Client: The target is peptidyl-tRNA hydrolase from Delphacidae: MENYTAFLAGVAIGITTSLLVKGNRVKDIKCLFDIVLNKRDSCKMVFVVRNDLGMTKGKIAAQCSHAAIMCYDKAVNQAPEILRRWNHEGQAKIVLKLDGGEKELQKIVDKATSLNIINMTVRDAGLTEVPRGTVTVLGIGPAPARLIDLASGHLKLM

The starting minibinder is: SNKAVEDFFLFLMVKMINALDKGEEIVENEEDSAEEQKAKVEQAMADFRNEVLAEDHPGVDPDFVKKKTDAATEMLAELFLPDLEDKINQ

Predicted structure:
């Protein structure tokens, strides 16, 4: 499946590079790209947990729950078709760990944002061992799995 | 590798969609002259090219990245600029 996607993406770009047919070509190109990017993959939501913070299991669960609600709320308006698919597919959620600090997390935020993938940061209210406003969890999605992997696929499972 | 090339093409396609959306927004803004629209489209195409080339594409030959990005930039320009140039020359 992944090999087909790379092949199809290369073919689609190659075809559109040579395309000189008049008419509504922008719509045709966007439709082709949408099929390759969005229609072939299942959707998921991902949570990137700041593993360097040493949060307890219960804290991690609560922070991921906040991220899920925040991402869901944003998706209602910004990605309703993807949200409907993710809901229908069973709302897959994947928890990843980040051993780096806030600068490394910001790189993932920036990458997801540049790919137009919904992402939301959860900030701690100043409980216990972390400063107030510390980013504890990054929620990404819902979105097609392969697009999310461009931003977070290098991370390991929690 | 196949995964690295796939990652590059998926990234490129997302950026091309963004550039297509931007180009449509620019040409649909009736408050701008065709000359203003052309300048904004040219800047949007440059922004697209620069954004793709500034990104790290691990495992992909930089010359291959540049070649495909330049081809994509040219294709995007061909979708918008000829009609604008015709309007300017009328």
């Amino acid at each position: 499946m992944e090999n087909y996607t790379a092949f199809l993406a290369g073919v689609a770009i190659g075809i559109t590079t040579s395309l000189l047919v008049k008419g509504n070509r922008v719509k045709d190109i966007k439709c082709l790209f949408d099929i390759v990017l969005n229609k072939r993959d299942s959707c998921k939501m991902v949570f990137v947990v700041r593993n360097d913070l040493g949060m307890t299991k219960g804290k991690i669960a609560a922070q991921c729950s906040h991220a899920a609600i925040m991402c869901y709320d944003k998706a209602v308006n910004q990605a309703p078709e993807i949200l409907r698919r993710w809901n229908h597919e069973g709302q897959a959620k994947i928890v990843l760990k980040l051993d780096g600090g806030e600068k490394e997390l910001q790189k993932i935020v920036d990458k997801a944002t540049s790919l137009n993938i919904i992402n939301m940061t959860v900030r701690d209210a100043g409980l216990t061992e972390v400063p107030r406003g510390t980013v504890t969890v990054l929620g990404i999605g819902p979105a097609p799995a392969r697009l999310i992997d461009l931003a977070s696929g290098h991370l390991k499972l929690m | 590798s196949n995964k690295a090339v796939e990652d590059f093409f998926l990234f490129l396609m997302v950026k091309m969609i963004n550039a297509l959306d931007k180009g449509e927004e620019i040409v649909e803004n009736e408050e701008d002259s065709a000359e203003e629209q052309k300048a904004k489209v040219e800047q949007a195409m440059a922004d697209f090219r620069n954004e793709v080339l500034a990104e790290d594409h691990p495992g992909v030959d930089p010359d291959f990245v540049k070649k495909k990005t330049d081809a994509a930039t040219e294709m995007l320009a061909e979708l918008f600029l000829p009609d604008l140039e015709d309007k300017i020359n009328q």

Consultant: Every structure and binding effect here is computed, not measured.

Client: In the binder's first helix, Glu6 forms a salt bridge with target Arg146 and Phe9 has no steady contact; in its third, Leu79 rests on target Arg25, Val26 and Ile29. What does Glu6Trp/Phe9Leu/Leu79Gly do to the strength of the complex?

Consultant: It greatly weakens the predicted complex, and no reliable pose emerges. Tryptophan cannot keep the salt bridge and glycine removes a greasy side chain, so either may contribute.

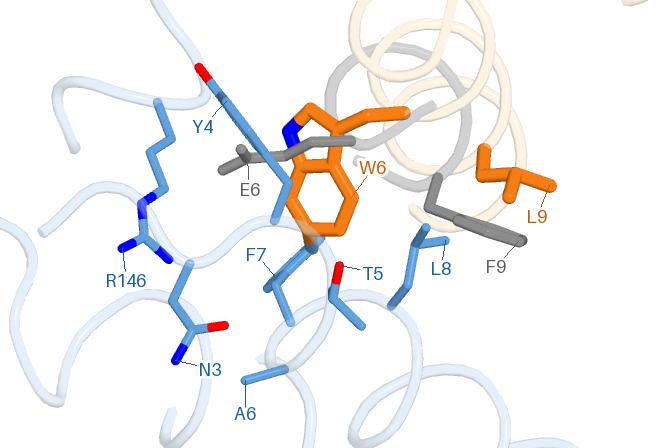
Glu6Trp/Phe9Leu near target Tyr4, Leu8 and Arg146, with old side chains gray, new ones orange and target residues blue. Only one of the repeated predictions is pictured each time, with dashes for its possible hydrogen bonds; the discussion ignores those that don't recur across predictions.

Client: Binder Lys15 lies against target Ser114, hydrogen-bonding to its backbone. In which direction does Glu6Asp/Lys15Trp push binding?

Consultant: Steeply downward in the prediction, leaving the pose uncertain. Aspartate keeps the charge, while bulky tryptophan may suit this polar spot poorly.

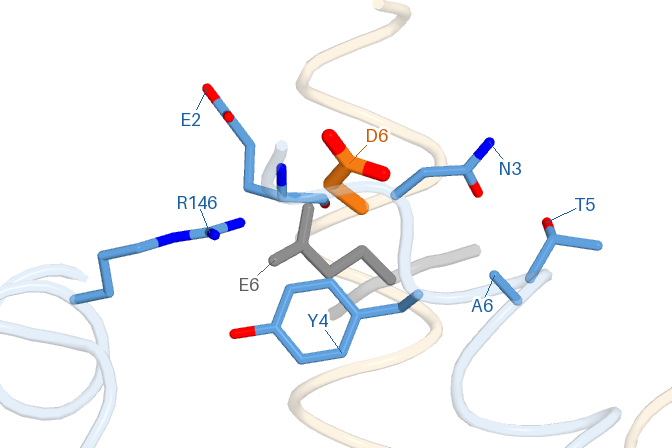
Glu6Asp near target Tyr4 and Arg146.

Client: Binder Ile17 touches target Phe33, and binder Phe64 has no steady partner. Can you tell me whether Glu6Asp/Ile17His/Phe64Tyr damages the interface?

Consultant: No, predicted binding benefits, making this the best design so far. The pose shifts: Asp6 meets target Tyr4, His17 spans target Phe33 and Leu37, and Tyr64 stays out of contact. Binder Leu10 gains target Tyr4, Leu147 and Leu150. Broader nonpolar packing may explain the gain, though no substitution is isolated. All three carry forward.

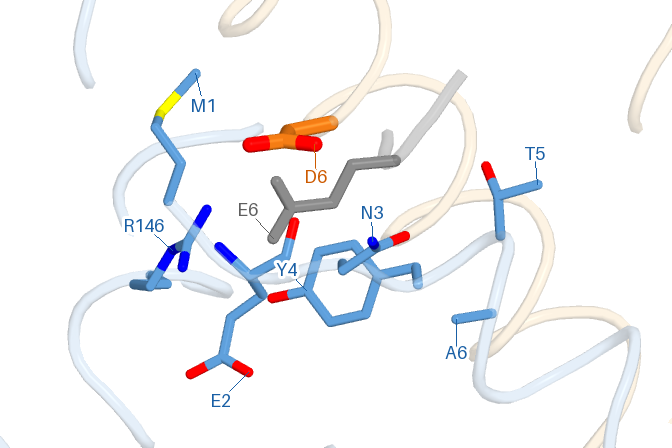
Glu6Asp near target Met1, Tyr4 and Arg146.

Client: Binder Phe11 covers target Lys111 and Leu115; binder Glu24 touches target Val26 and pairs with Lys30. What does Phe11Ile/Glu24Arg do to the complex?

Consultant: It is predicted to weaken it severely. Ile11 touches target Leu150 instead, and Arg24 sits near target Lys27. Trading a salt bridge for like-charge repulsion probably adds to the cost of losing the ring.

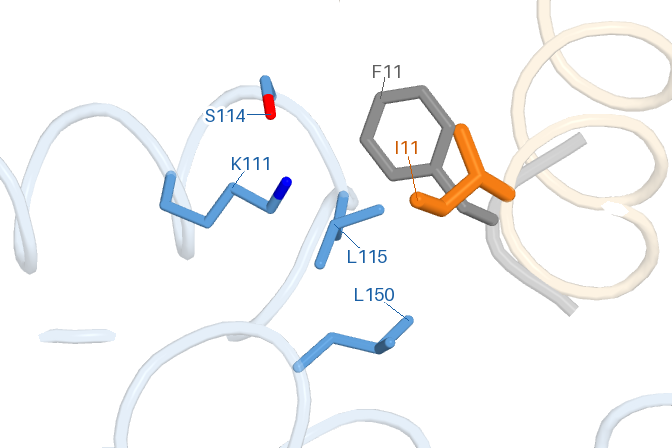
Phe11Ile among target Lys111, Leu115 and Leu150.

Client: Binder Leu20 now leans on target Lys30, and binder Leu79 on target Ile15, Arg25 and Ile29. Which way does Leu20Tyr/Leu79Val push binding?

Consultant: Far downward, with no dependable pose predicted. Tyrosine may crowd this patch, while valine is shorter and less comfortable in a helix.

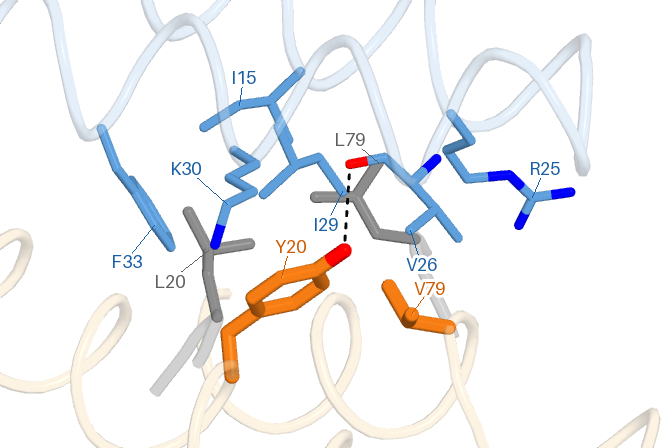
Leu20Tyr/Leu79Val near target Ile15, Ile29 and Lys30.

Client: In the binder, Asp6 touches target Tyr4, Leu12 grazes target Leu8, and Val14 sits against target Leu37 and Leu115. Does Asp6Lys/Leu12Val/Val14Leu damage the interface?

Consultant: Yes, predicted binding suffers badly, and the placement is unresolved. Lysine may be repelled by target Arg146, and leucine may overfill valine's space.

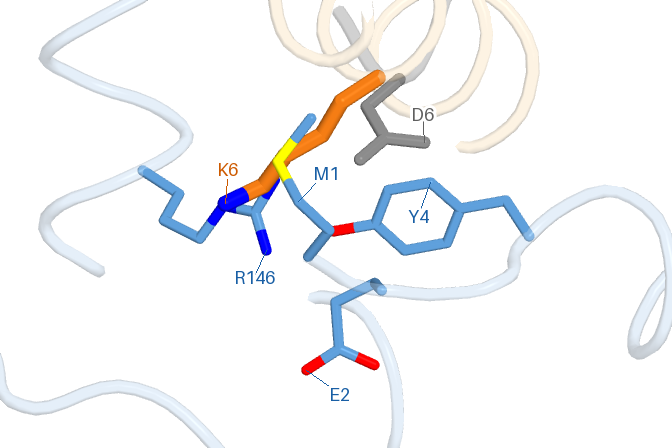
Asp6Lys, laid onto the earlier design's pose, near target Tyr4 and Arg146.

Client: Binder Lys3 has no steady contact. What does Lys3Glu/Phe11Glu/Leu12Tyr, which also replaces the ring on target Lys111 and Leu115, do to the complex?

Consultant: It makes the modelled complex much weaker. Glu3 skims target Met1 and Arg146, and Tyr12 finds no lasting partner. Glu11 forms a salt bridge with target Lys111 and still touches Leu115, but a charge is probably a poor cover for leucine.

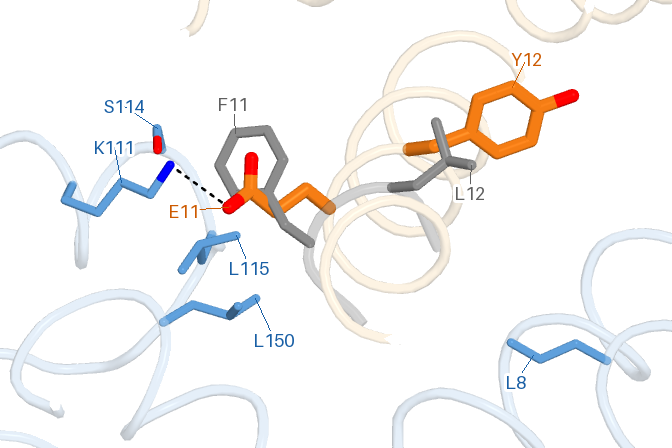
Phe11Glu/Leu12Tyr with target Leu8, Lys111 and Leu115.

Client: Binder Asp21 pairs with target Lys30, which Leu20 also touches, and binder Phe80 rests on target Val26. Where does Leu20Phe/Asp21Ser/Phe80Trp push binding?

Consultant: Sharply downward, as predicted. Phe20 reaches target Ile29 and Phe33, but Ser21 offers Lys30 only a hydrogen bond and Trp80 hardly meets Val26. The lost charge pairing may outweigh the new packing.

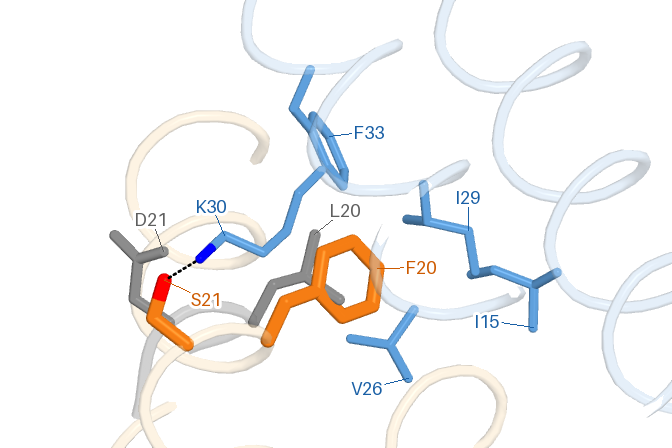
Leu20Phe/Asp21Ser near target Ile29, Lys30 and Phe33.

Client: Binder Phe9 now touches target Tyr4 and Leu8, and binder Met16 touches target Leu8 and Phe33. Does Phe9Trp/Phe11Tyr/Met16Tyr harm the interface?

Consultant: Yes, binding likely suffers greatly. Tyr11 keeps phenylalanine's partners and Tyr16 keeps only Phe33, while Trp9 contacts target Ala6, Ala9, Gly10 and Ile13. Larger rings seem to displace the target's first helix.

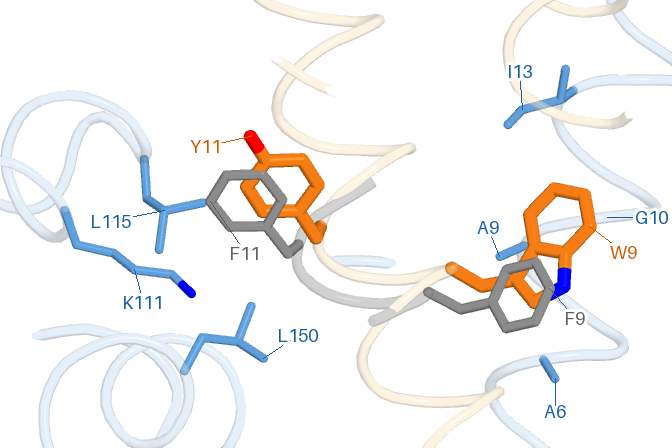
Phe9Trp/Phe11Tyr with target Ala6, Ile13, Lys111 and Leu115.

Client: Binder Leu10 nestles among target Tyr4, Arg146, Leu147 and Leu150. What does Leu10Gln/Val14Ile/Phe80His do to the complex?

Consultant: Predicted binding is far weaker, without a trustworthy pose. Glutamine and histidine bring polar groups to greasy contacts, and isoleucine adds bulk; any could matter.

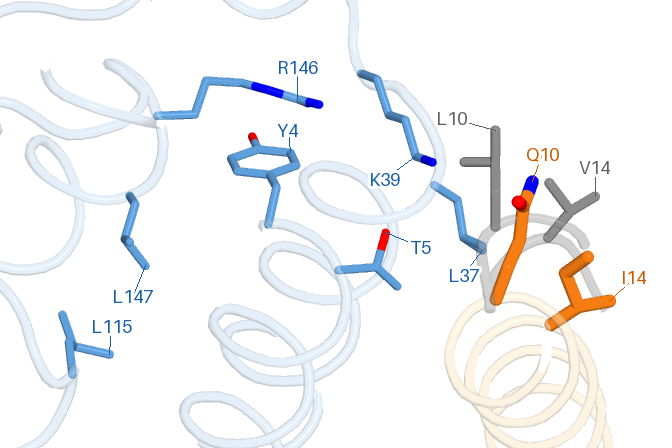
Leu10Gln/Val14Ile among target Leu37, Leu115, Arg146 and Leu147.

Client: Binder Asp7 lies against target Leu150. In which direction does Asp6Gly/Asp7Asn/Val14Leu push binding?

Consultant: Strongly downward in the prediction, with no settled pose. Negative charges disappear near target Arg146, and glycine can loosen a helix. Position 14 is again enlarged, hinting at limited room there.

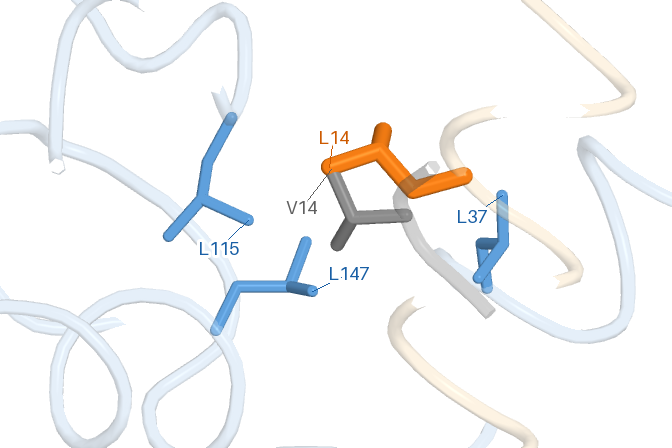
Val14Leu among target Leu37, Leu115 and Leu147.

Client: Binder Glu78, like Leu79, touches target Ile15. Does Leu20Gln/Glu78Leu/Leu79Lys damage the interface?

Consultant: Yes, heavily: the prediction gives no convincing arrangement. Both leucines give way to polar residues, and Lys79 would bring positive charge toward target Arg25.

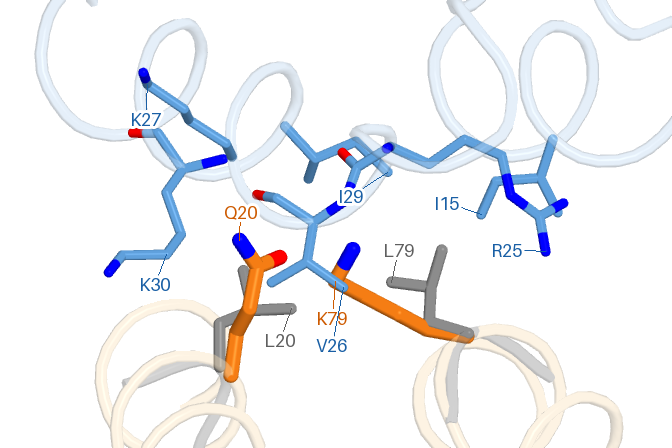
Leu79Lys/Leu20Gln, laid onto the earlier design's pose, near target Arg25, Ile29 and Lys30.

Client: Glu55, in a binder loop, forms a salt bridge with target Lys111. What does Asp7Met/Glu55Gln/Leu79Gln do to the complex?

Consultant: It is expected to weaken it greatly, and the pose is unclear. Neutral Gln55 cannot keep that bridge, and Gln79 probably suits the target's isoleucines poorly.

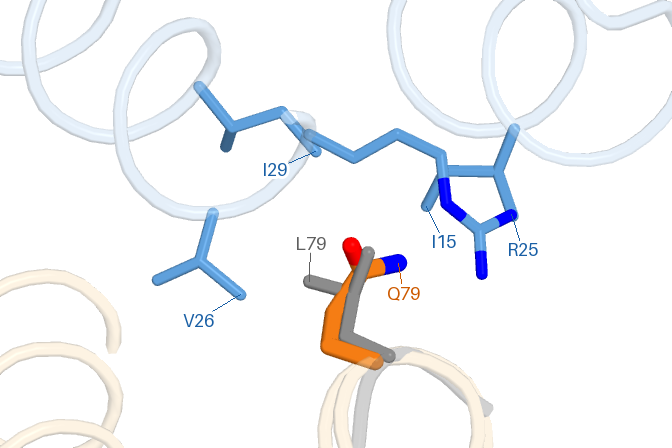
Leu79Gln, laid onto the earlier design's pose, near target Ile15, Arg25 and Ile29.

Client: Which way does Met16Phe/Glu24Ile/Phe80Trp push binding, given that the old residues touch target Leu8, Phe33, Val26 and Lys30?

Consultant: A long way downward, by prediction. Phe16 keeps only Phe33, Trp80 stays on Val26, and Ile24 meets target Val26 and Lys27. Losing the Lys30 salt bridge may hurt, as may binder Leu79 leaving target Arg25 and Ile29.

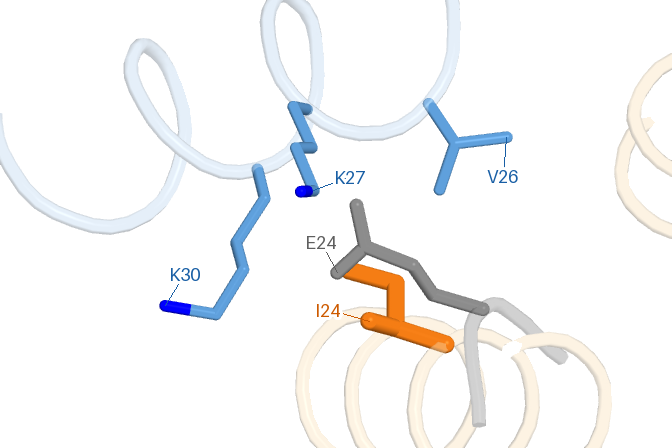
Glu24Ile beside target Val26, Lys27 and Lys30.

Client: Binder Asn2, in a loop, brushes target Met1. Does Asn2Ile/Phe9Tyr, which also alters the ring on target Tyr4 and Leu8, damage the interface?

Consultant: Yes, binding likely suffers, though less drastically. Ile2 only grazes target Glu2, and Tyr9 target Thr5. The added hydroxyl may draw the ring off its nonpolar seat.

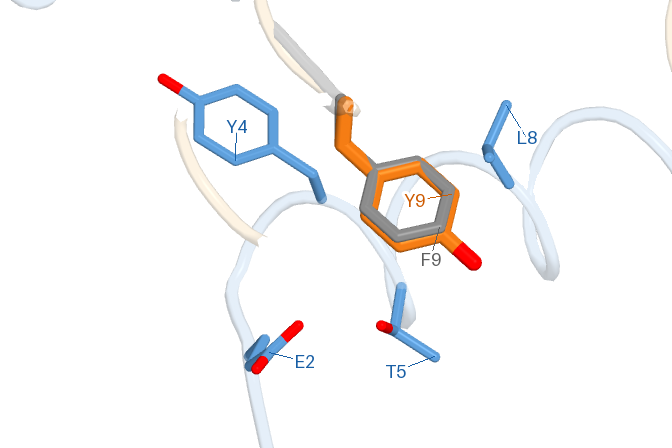
Phe9Tyr near target Tyr4, Thr5 and Leu8.

Client: Met75, in the binder's third helix, lies along target Val11, Ala12 and Ile15. What does Glu24Val/Met75Phe do to the complex?

Consultant: It weakens the modelled complex considerably. Val24 scarcely reaches target Val26 and Lys30, losing the salt bridge, and Phe75 sits on target Ile15 and Ile29. A rigid ring may follow that helix less well than flexible methionine.

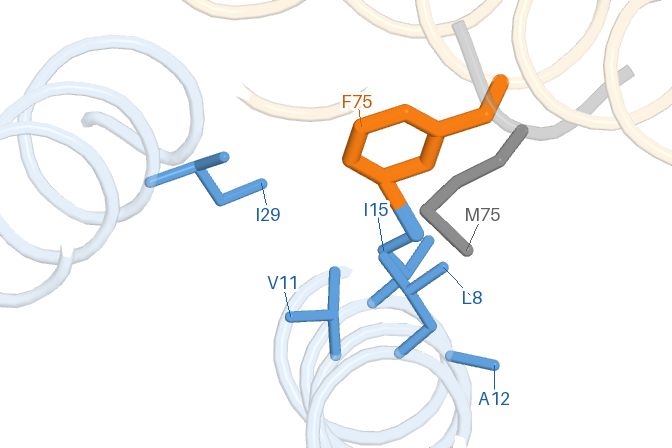
Met75Phe near target Val11, Ala12, Ile15 and Ile29.

Client: In which direction does Leu10Ile/Leu79Tyr push binding, replacing the leucines on target Leu147 and Ile29?

Consultant: Far downward, as computed. Ile10 keeps target Arg146 and Leu150 and gains Leu8, but loses Tyr4 and Leu147. Tyr79 moves to target Leu20 and Val26, hydrogen-bonding to the latter's backbone. Leucine's shape seems to matter beyond its greasiness.

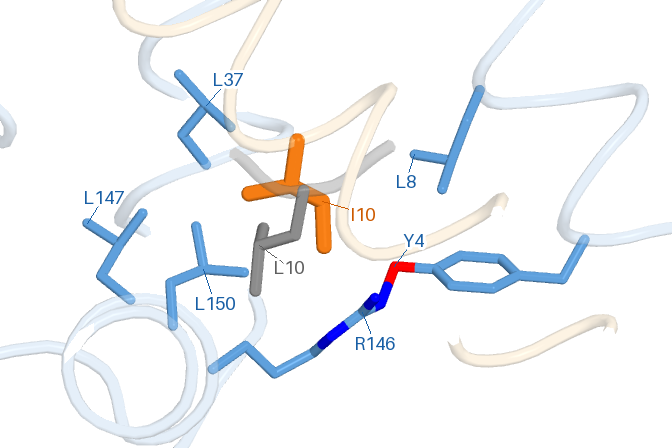
Leu10Ile among target Leu8, Arg146, Leu147 and Leu150.

Client: Binder Asn18 hydrogen-bonds to target Asn116, and Pro82, in the binder's third helix, has no steady contact. Does Asn18Gln/Pro82Ala damage the interface?

Consultant: No, it likely benefits binding, and becomes the best design so far. Gln18 bonds to the backbone of target Ser114, and binder Lys15 gains a hydrogen bond to that serine. Ala82 rests on target Arg25 and bonds to it through its own backbone. Removing proline may steady the helix, but the two effects cannot be separated.

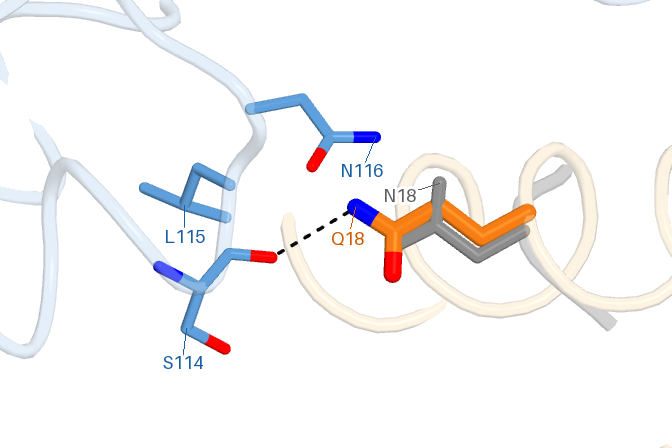
Asn18Gln near target Ser114, Leu115 and Asn116.

Client: Which design is best overall?

Consultant: That last one, carrying Glu6Asp/Ile17His/Asn18Gln/Phe64Tyr/Pro82Ala, is predicted to bind far better than the start: SNKAVDDFFLFLMVKMHQALDKGEEIVENEEDSAEEQKAKVEQAMADFRNEVLAEDHPGVDPDYVKKKTDAATEMLAELFLADLEDKINQ

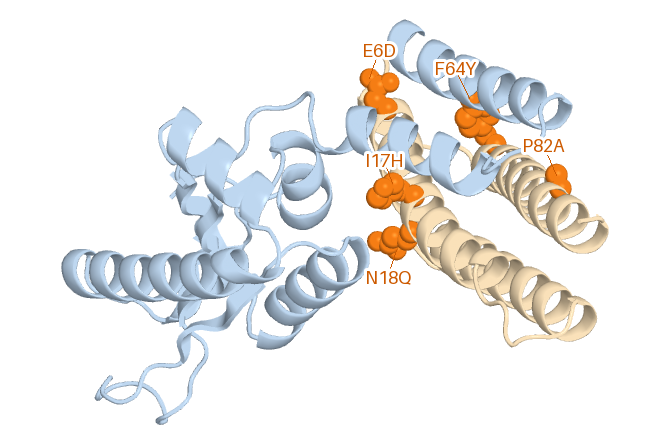
The final complex, with the target pale blue, the binder pale orange and side chains that differ from the start as orange spheres.

Client: What does this target want from a binder?

Consultant: The predictions favor a closely fitted nonpolar core. Binder Leu10, Phe11, Met13 and Val14 cover target Phe33, Leu37, Leu115, Leu147 and Leu150, with His17 alongside. Binder Phe9, Leu20, Met75, Leu79 and Phe80 extend the packing over target Leu8, Ile15, Val26 and Ile29.

Around it, they favor acids facing the target's positive charges: binder Asp21 and Glu24 at Lys30, Glu55 at Lys111, and Asp83 and Asp86 at Arg25. They also favor hydrogen-bond donors at binder positions 15 and 18 for target Ser114, and alanine over proline at 82.

Since substitutions always come in groups, each preference is an inference. Still, the predictions argue against removing those acids, putting polar groups in the core, enlarging Val14 or the aromatic rings, and replacing the leucines at 10, 20 and 79.